The starting design is a nanobody set against Ribonuclease P protein component 1 from a Euryarchaeota archaeon, with its CDR3 lying along the edge of a target strand.

Target sequence: MSDIINLPWLSHEISITDSSDPGLIGISGKVINETRRTIEVRTRSSEIIIPKDIVTFTINSEREIVGSSVTQRPEDRIGRRYH

Starting nanobody: QVQLQESGGGLVAAGGSLRLSCAASGNISNILFEGWYRQAPGKERELVASITVGGRINYADSVKGRFTISRDNAKNTVYLAMASLKPEDTAVYYCAAVLFSGRAYIINDVDQIDYWGQGTQVTVSS

Modelled complex:
Amino acid sequence: MSDIINLPWLSHEISITDSSDPGLIGISGKVINETRRTIEVRTRSSEIIIPKDIVTFTINSEREIVGSSVTQRPEDRIGRRYH
Amino acid sequence: QVQLQESGGGLVAAGGSLRLSCAASGNISNILFEGWYRQAPGKERELVASITVGGRINYADSVKGRFTISRDNAKNTVYLAMASLKPEDTAVYYCAAVLFSGRAYIINDVDQIDYWGQGTQVTVSS
Repeated sequence: MSDIINLPWLSHEISITDSSDPGLIGISGKVINETRRTIEVRTRSSEIIIPKDIVTFTINSEREIVGSSVTQRPEDRIGRRYH
Repeated sequence: QVQLQESGGGLVAAGGSLRLSCAASGNISNILFEGWYRQAPGKERELVASITVGGRINYADSVKGRFTISRDNAKNTVYLAMASLKPEDTAVYYCAAVLFSGRAYIINDVDQIDYWGQGTQVTVSS
């Protein structure tokens, strides 16, 4: 249970580090929901729905996550076992 | 192409109730956000209530506690249950939808709405 990819992201800080939509780069806030294809983020000024497959991001300033590699439902991502 | 078909508007006495429906059809598999907006004469169109694909709901402060948005995914229909109606709720009510695309969407940004319904008049008499 050590990899951020296999942990819940809800209520944690997200930061967008790269995107095909350049207006998203540098956006940060709290994760308020997640679906198979999206992350919903509360910033200081707004709530944003972000497609996972157009961003690279961090959770709690941990390692970068390529969003297109995590396009599964949160219940299918959380709790994956290491072998 | 998505089509939004609204129903349920009408004339109602103050304190009364109405239920609006918005049925979505067409290429609806990628709906990201649905909501209800309203526009009174001489006013800008404003958010009333919205629901995201993830199920998060937002209400305008002026309708909290009186209006309830819900979604029936099997029917692709969004409802607005309006109770304790006031004359200031008189407006044309519009259903709105945003589709999933290669961009982010700022929730409640009226300029980012992809599809609008035709509008349904709600008139609350004093």

Residues are numbered sequentially, not by an antibody scheme. The binder's Tyr105 and Ile107 pair backbone to backbone with target Ile49 and Glu47. In CDR2, Thr52 hydrogen-bonds to target Glu40, and in CDR1, Asn30 does so to target Arg37. All structures and binding outcomes here are computer predictions, not measurements.

## Design 1

What comes of phenylalanine in place of Arg56 and glutamate in place of Ile106? Arg56 salt-bridges target Glu47 and touches target Ile32 and Asn33, while Ile106 rests on target Ile48.

Predicted affinity is about the same. Phe56 meets target Ile32 and Glu47, and Glu106 meets target Ser46. Relief from the like charge of nearby target Arg42 may offset the lost salt bridge.

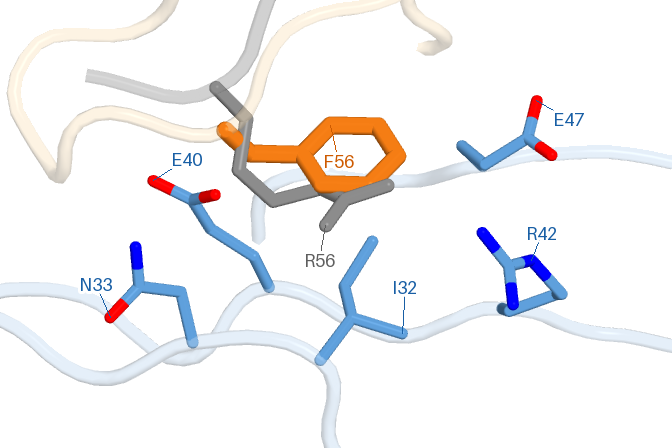
Phenylalanine (orange) in place of Arg56 (gray), with target Ile32, Arg42 and Glu47 in blue. Only one of the repeated predictions is pictured each time, with dashes for its possible hydrogen bonds; the text follows the consensus of the predictions, so the two can differ.

## Design 2

What if phenylalanine in place of Arg56 comes with histidine in place of Ile107? Both old residues contact target Glu47, and Ile107 also lies against target Ile49.

This design scores far below the start. No reliable pose emerges, but since Phe56 is tolerated in design 1, suspicion falls on the histidine.

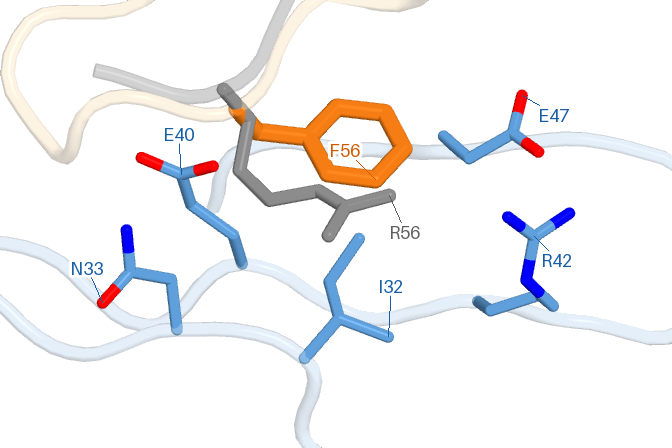
Phenylalanine in place of Arg56, near target Ile32 and Glu47.

## Design 3

How does lysine in place of Ile107 fare against target Glu47 and Ile49?

Predicted affinity decreases. Lysine keeps the backbone pairing and both contacts, and even adds a salt bridge to target Glu47. A branched, hydrophobic side chain probably suits this strand pairing more than a charge does.

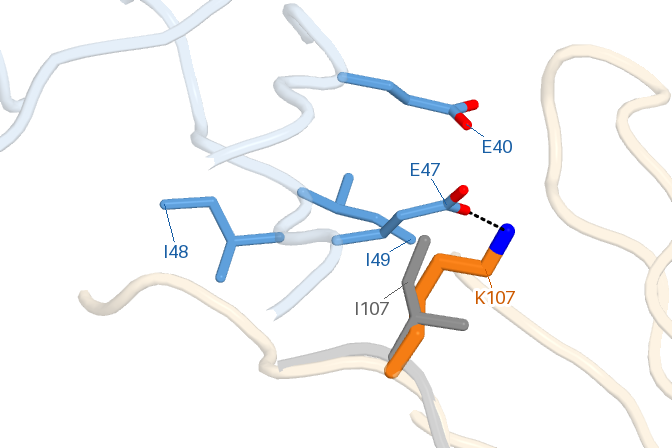
Lysine in place of Ile107, beside target Glu47 and Ile49.

## Design 4

What follows from phenylalanine in place of Leu32 and alanine in place of Gly54? Leu32 touches target Ile49, and the Gly54 backbone hydrogen-bonds to target Asn33.

The design is predicted to bind far more weakly. Either larger residue might crowd the interface, but there is no dependable pose to check.

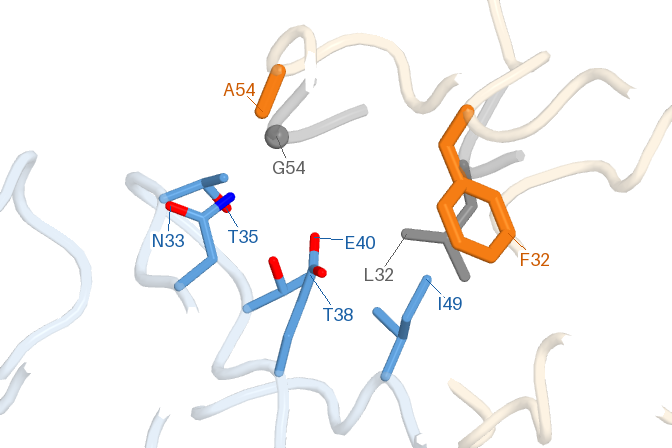
Phenylalanine in place of Leu32 and alanine in place of Gly54, with target Asn33 and Ile49.

## Design 5

What about threonine in place of Ala104 and lysine in place of Ile106? Ala104 sits against target Leu24 and Ile50, and Ile106 against target Ile48.

Predicted affinity is lower, and the binder cannot be placed with confidence. Both edits bring polar groups toward hydrophobic partners, which may be the cost.

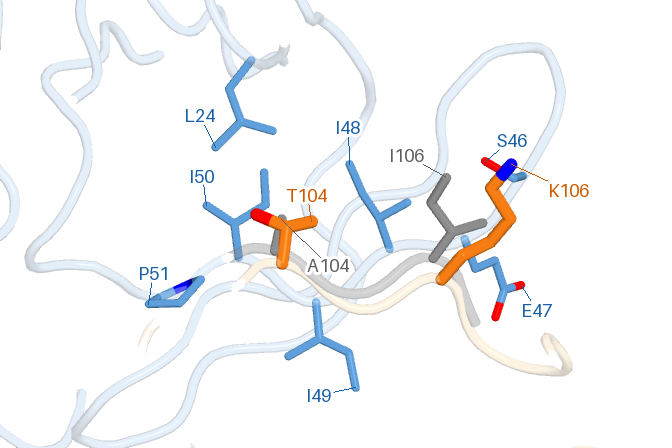
Threonine in place of Ala104 and lysine in place of Ile106, with target Leu24, Ile48 and Ile50.

## Design 6

What happens with glycine in place of Ala104, removing the methyl that touches target Leu24 and Ile50?

Predicted affinity increases, and this becomes the working design. The Gly104 backbone hydrogen-bonds to target Asp21. Glycine's small size and flexibility probably let the loop settle against that residue.

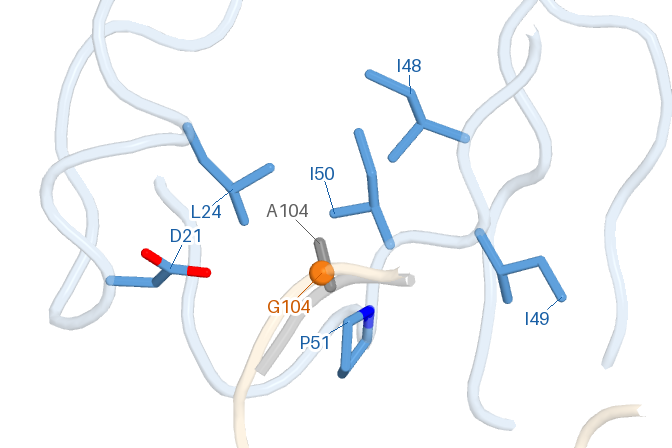
Glycine in place of Ala104, near target Asp21, Leu24 and Ile50.

## Design 7

How do isoleucine in place of Leu32 and aspartate in place of Gly102 compare? In the working design, Leu32 only grazes target Thr38 and Ile49, as Gly102 does target Asp21 and Ile54.

The pair scores above the working design, and both edits are carried forward. Binder Ile32 and Tyr105 now press on target Ile49, and Gly54 gains a backbone hydrogen bond to target Glu40. Asp102 stays peripheral, so closer packing is the likelier cause, though neither edit is tested alone.

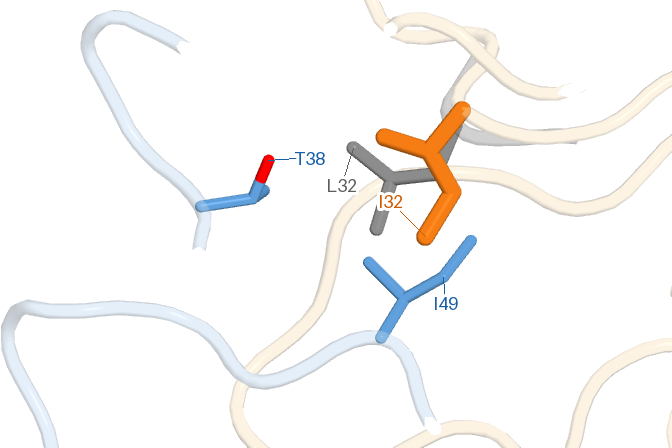
Isoleucine in place of Leu32, with target Thr38 and Ile49.

## Design 8

What do serine in place of Val53 and tyrosine in place of Gly54 do? Val53 skims target Thr35, Thr38 and Glu40, while the Gly54 backbone bonds to target Asn33 and Glu40.

The design is predicted to bind more weakly. Ser53 has no lasting contact. Tyr54 touches target Asn33 and Thr35 and hydrogen-bonds to target Glu40, but binder Thr52 loses its hold on target Glu40 and Ile49. The ring may displace that part of the loop.

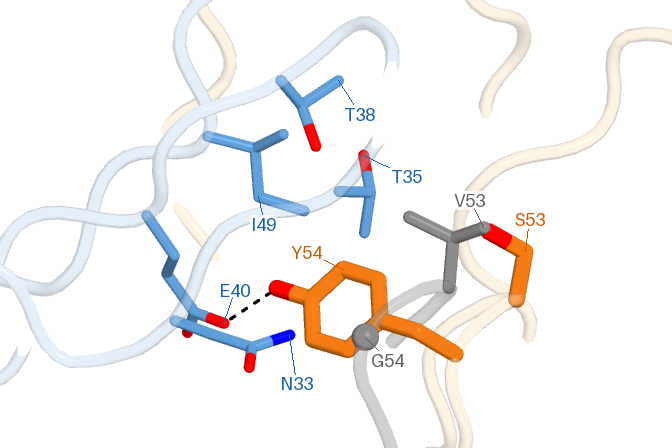
Tyrosine in place of Gly54 and serine in place of Val53, with target Asn33, Thr35 and Glu40.

## Design 9

What results from tyrosine in place of Gly55 and tryptophan in place of Gly104? Gly55 hardly reaches target Asn33, and Gly104 has its backbone bond to target Asp21.

Predicted affinity is much lower. Tyr55 stays marginal, while Trp104 hydrogen-bonds to target Asp21 and covers target Leu24, Ile48 and Ile50. Those added contacts do not explain the loss. Loop strain might, as might binder Asp102 now sitting near target Asp53.

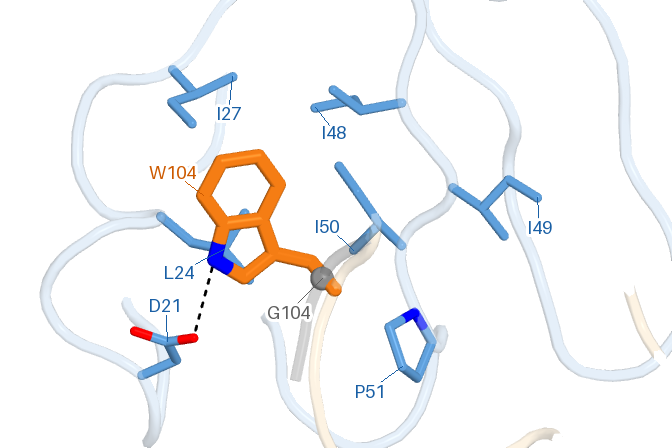
Tryptophan in place of Gly104, with target Asp21, Leu24, Ile48 and Ile50.

## Design 10

What about lysine in place of Val53 and tyrosine in place of Arg103? Val53 lightly touches target Thr35, Thr38 and Glu40, and Arg103 brushes target Asp21, Pro51 and Ile54.

This scores far below the working design. The binder shifts on the target, and neither new residue keeps a steady contact. Which edit causes the move is unclear.

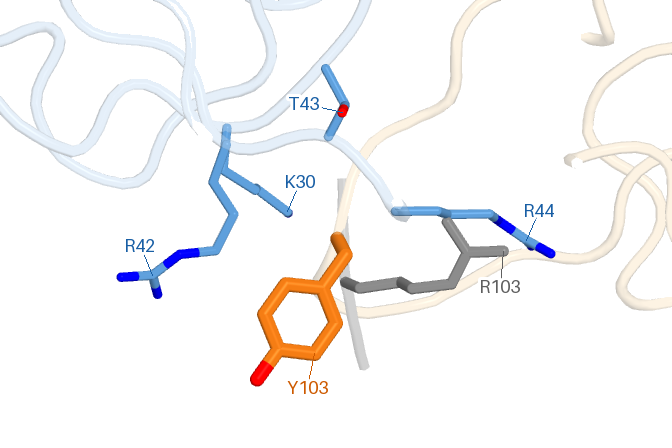
Tyrosine in place of Arg103, with the old binder overlaid on the new pose and target Lys30, Arg42, Thr43 and Arg44 drawn.

## Design 11

How do alanine in place of Arg56 and isoleucine in place of Asp102 fare? Arg56 leans on target Ile32 and salt-bridges target Glu47, whereas Asp102 just reaches target Asp21 and Ile54.

Predicted affinity decreases. Both new residues make only faint contact. Unlike the phenylalanine of design 1, alanine gives up the packing along with the salt bridge, which may matter, although Ile102 could contribute.

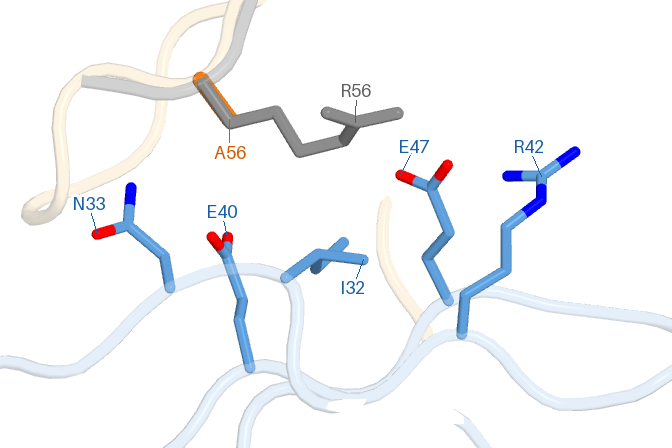
Alanine in place of Arg56, near target Ile32 and Glu47.

## Design 12

What does tryptophan in place of both Phe33 and Phe100 bring? Phe33 grazes target Ile49, and Phe100 lies on target Arg37, Thr38 and Pro51.

The design scores below the working design. Trp33 stays marginal, Trp100 trades target Thr38 for Asp53, and binder Gly54 loses its bond to target Glu40. The larger rings may nudge the binder out of position.

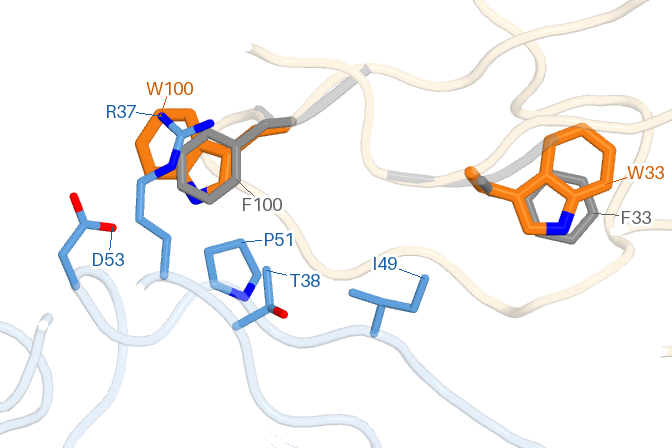
Tryptophan in place of Phe100 and Phe33, with target Arg37, Ile49, Pro51 and Asp53.

## Design 13

What if the binder has threonine in place of Ile32 and serine in place of Gly104? The isoleucine rests on target Ile49, and the glycine bonds to target Asp21.

Predicted affinity decreases sharply. Thr32 scarcely reaches target Ile49. Ser104 touches target Leu24 and Ile50, as alanine does, without the bond to Asp21. Both losses plausibly count, as may the broken bond from Gly54 to target Glu40.

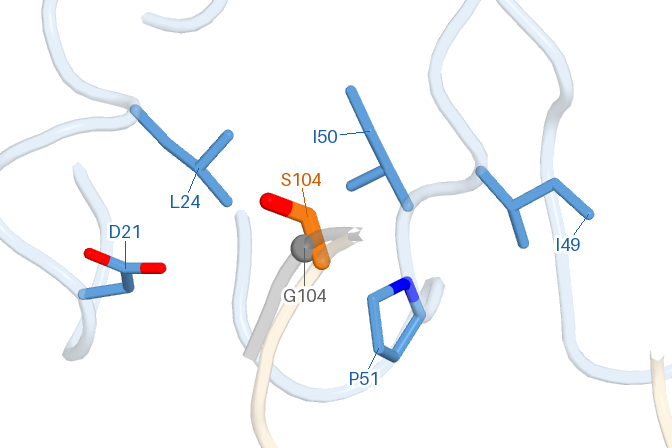
Serine in place of Gly104, near target Asp21, Leu24 and Ile50.

## Design 14

How does tryptophan in place of Gly104 combine with histidine in place of Ile107? Gly104 bonds to target Asp21, and Ile107 spans target Glu47, Ile48 and Ile49.

The combination is predicted to bind far more weakly. Trp104 bonds to target Asp21 and covers the hydrophobic patch around target Leu24, while His107 keeps the strand contacts and adds a hydrogen bond to target Glu47. The contacts offer no explanation, but both edits also appear in earlier large losses.

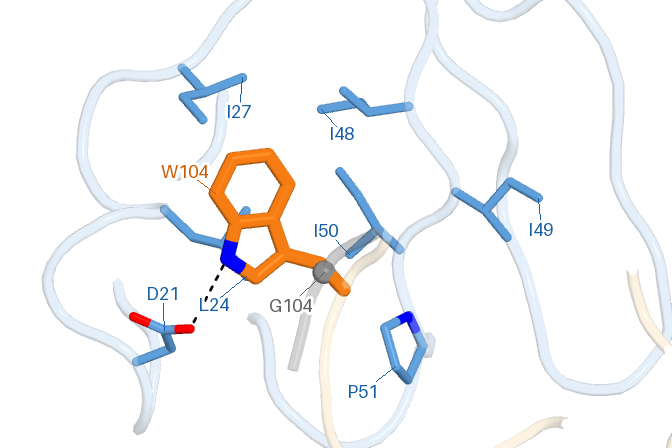
Tryptophan in place of Gly104, with target Asp21, Leu24, Ile27 and Ile50.

## Design 15

What comes of lysine in place of Thr52 and glutamate in place of Phe100? Thr52 hydrogen-bonds to target Glu40 and touches target Ile49, while Phe100 covers target Arg37, Thr38 and Pro51.

Predicted affinity is far lower. Glu100 salt-bridges target Arg37 but gives up the ring's packing. Lys52 keeps its neighbors without the hydrogen bond, and Gly54 loses its bonds to target Asn33 and Glu40. Complementary charge apparently cannot replace a close fit.

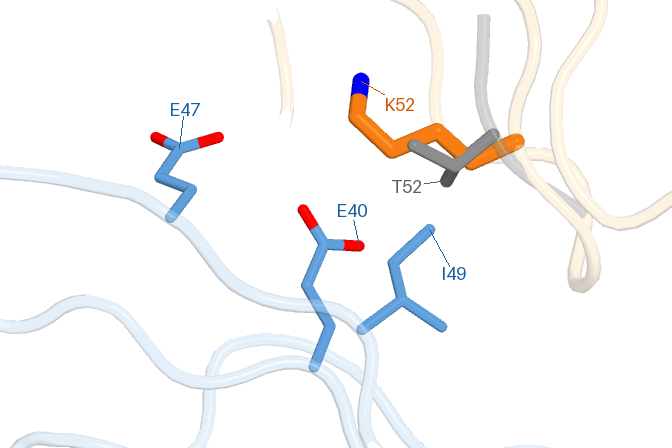
Lysine in place of Thr52, beside target Glu40 and Ile49.

## Design 16

What happens with tyrosine in place of Val53 and arginine in place of Tyr105? Val53 skims the surface around target Thr38, and Tyr105 meets target Ile49 through both packing and backbone pairing.

Predicted affinity is essentially unchanged, so the working design stays. Tyr53 only brushes target Thr35, and Gly54 loses its bond to target Glu40. Arg105 keeps the pairing with target Ile49, suggesting that this position works mainly through its backbone.

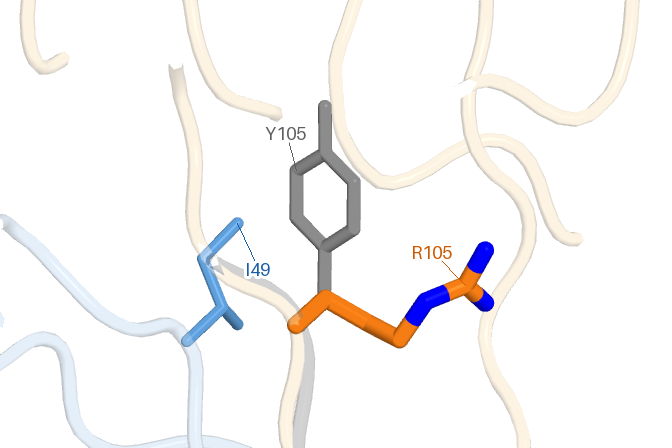
Arginine in place of Tyr105, beside target Ile49.

## Design 17

What do isoleucine in place of Phe100 and phenylalanine in place of Arg103 do? Phe100 rests on target Arg37, Thr38 and Pro51, while Arg103 has only slight contact with target Asp21, Pro51 and Ile54.

The design is predicted to bind more tightly, and both edits are kept. Ile100 holds on to target Arg37 and Pro51, and Phe103 lies against target Asp21. A more compact hydrophobic residue at 100, the new contact at 103, or both may be responsible.

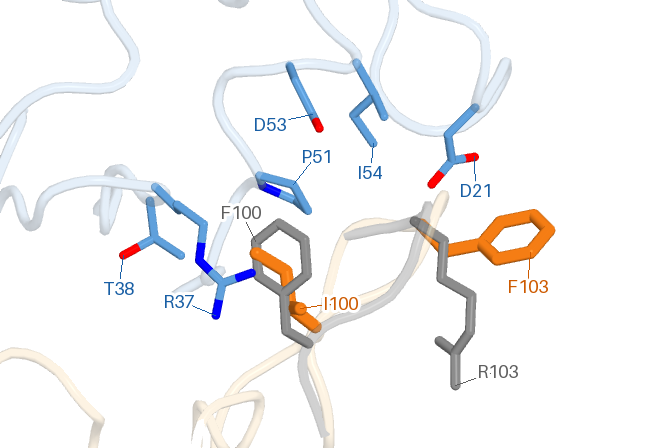
Isoleucine in place of Phe100 and phenylalanine in place of Arg103, with target Asp21, Arg37 and Pro51.

## What this target favors

Design 17 is the best overall and scores far above the start. Its edits give the binder Ile32, Ile100, Asp102, Phe103 and Gly104.

Final nanobody: QVQLQESGGGLVAAGGSLRLSCAASGNISNIIFEGWYRQAPGKERELVASITVGGRINYADSVKGRFTISRDNAKNTVYLAMASLKPEDTAVYYCAAVLISDFGYIINDVDQIDYWGQGTQVTVSS

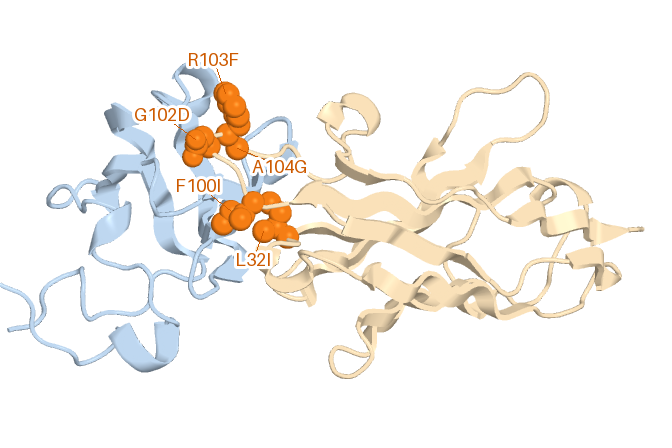
The final complex, with the target pale blue, the binder pale orange and side chains that differ from the start as orange spheres.

The predictions favor a CDR3 whose backbone at 105 and 107 pairs with target Ile49 and Glu47. Position 105 accepts tyrosine or arginine, but 107 prefers isoleucine. They also favor glycine at 104 for its bond to target Asp21. With less certainty, because the edits come in pairs, they favor isoleucine at binder 32 against target Ile49, isoleucine at 100 against target Arg37 and Pro51, aspartate at 102 and phenylalanine at 103.

In CDR2, they favor keeping Thr52 and Gly54 for their hydrogen bonds around target Glu40 and Asn33, with a side chain at 56 large enough to reach target Ile32. They disfavor side chains at 54 and 104, and charges at 52, 100 or 107, even where a new salt bridge forms.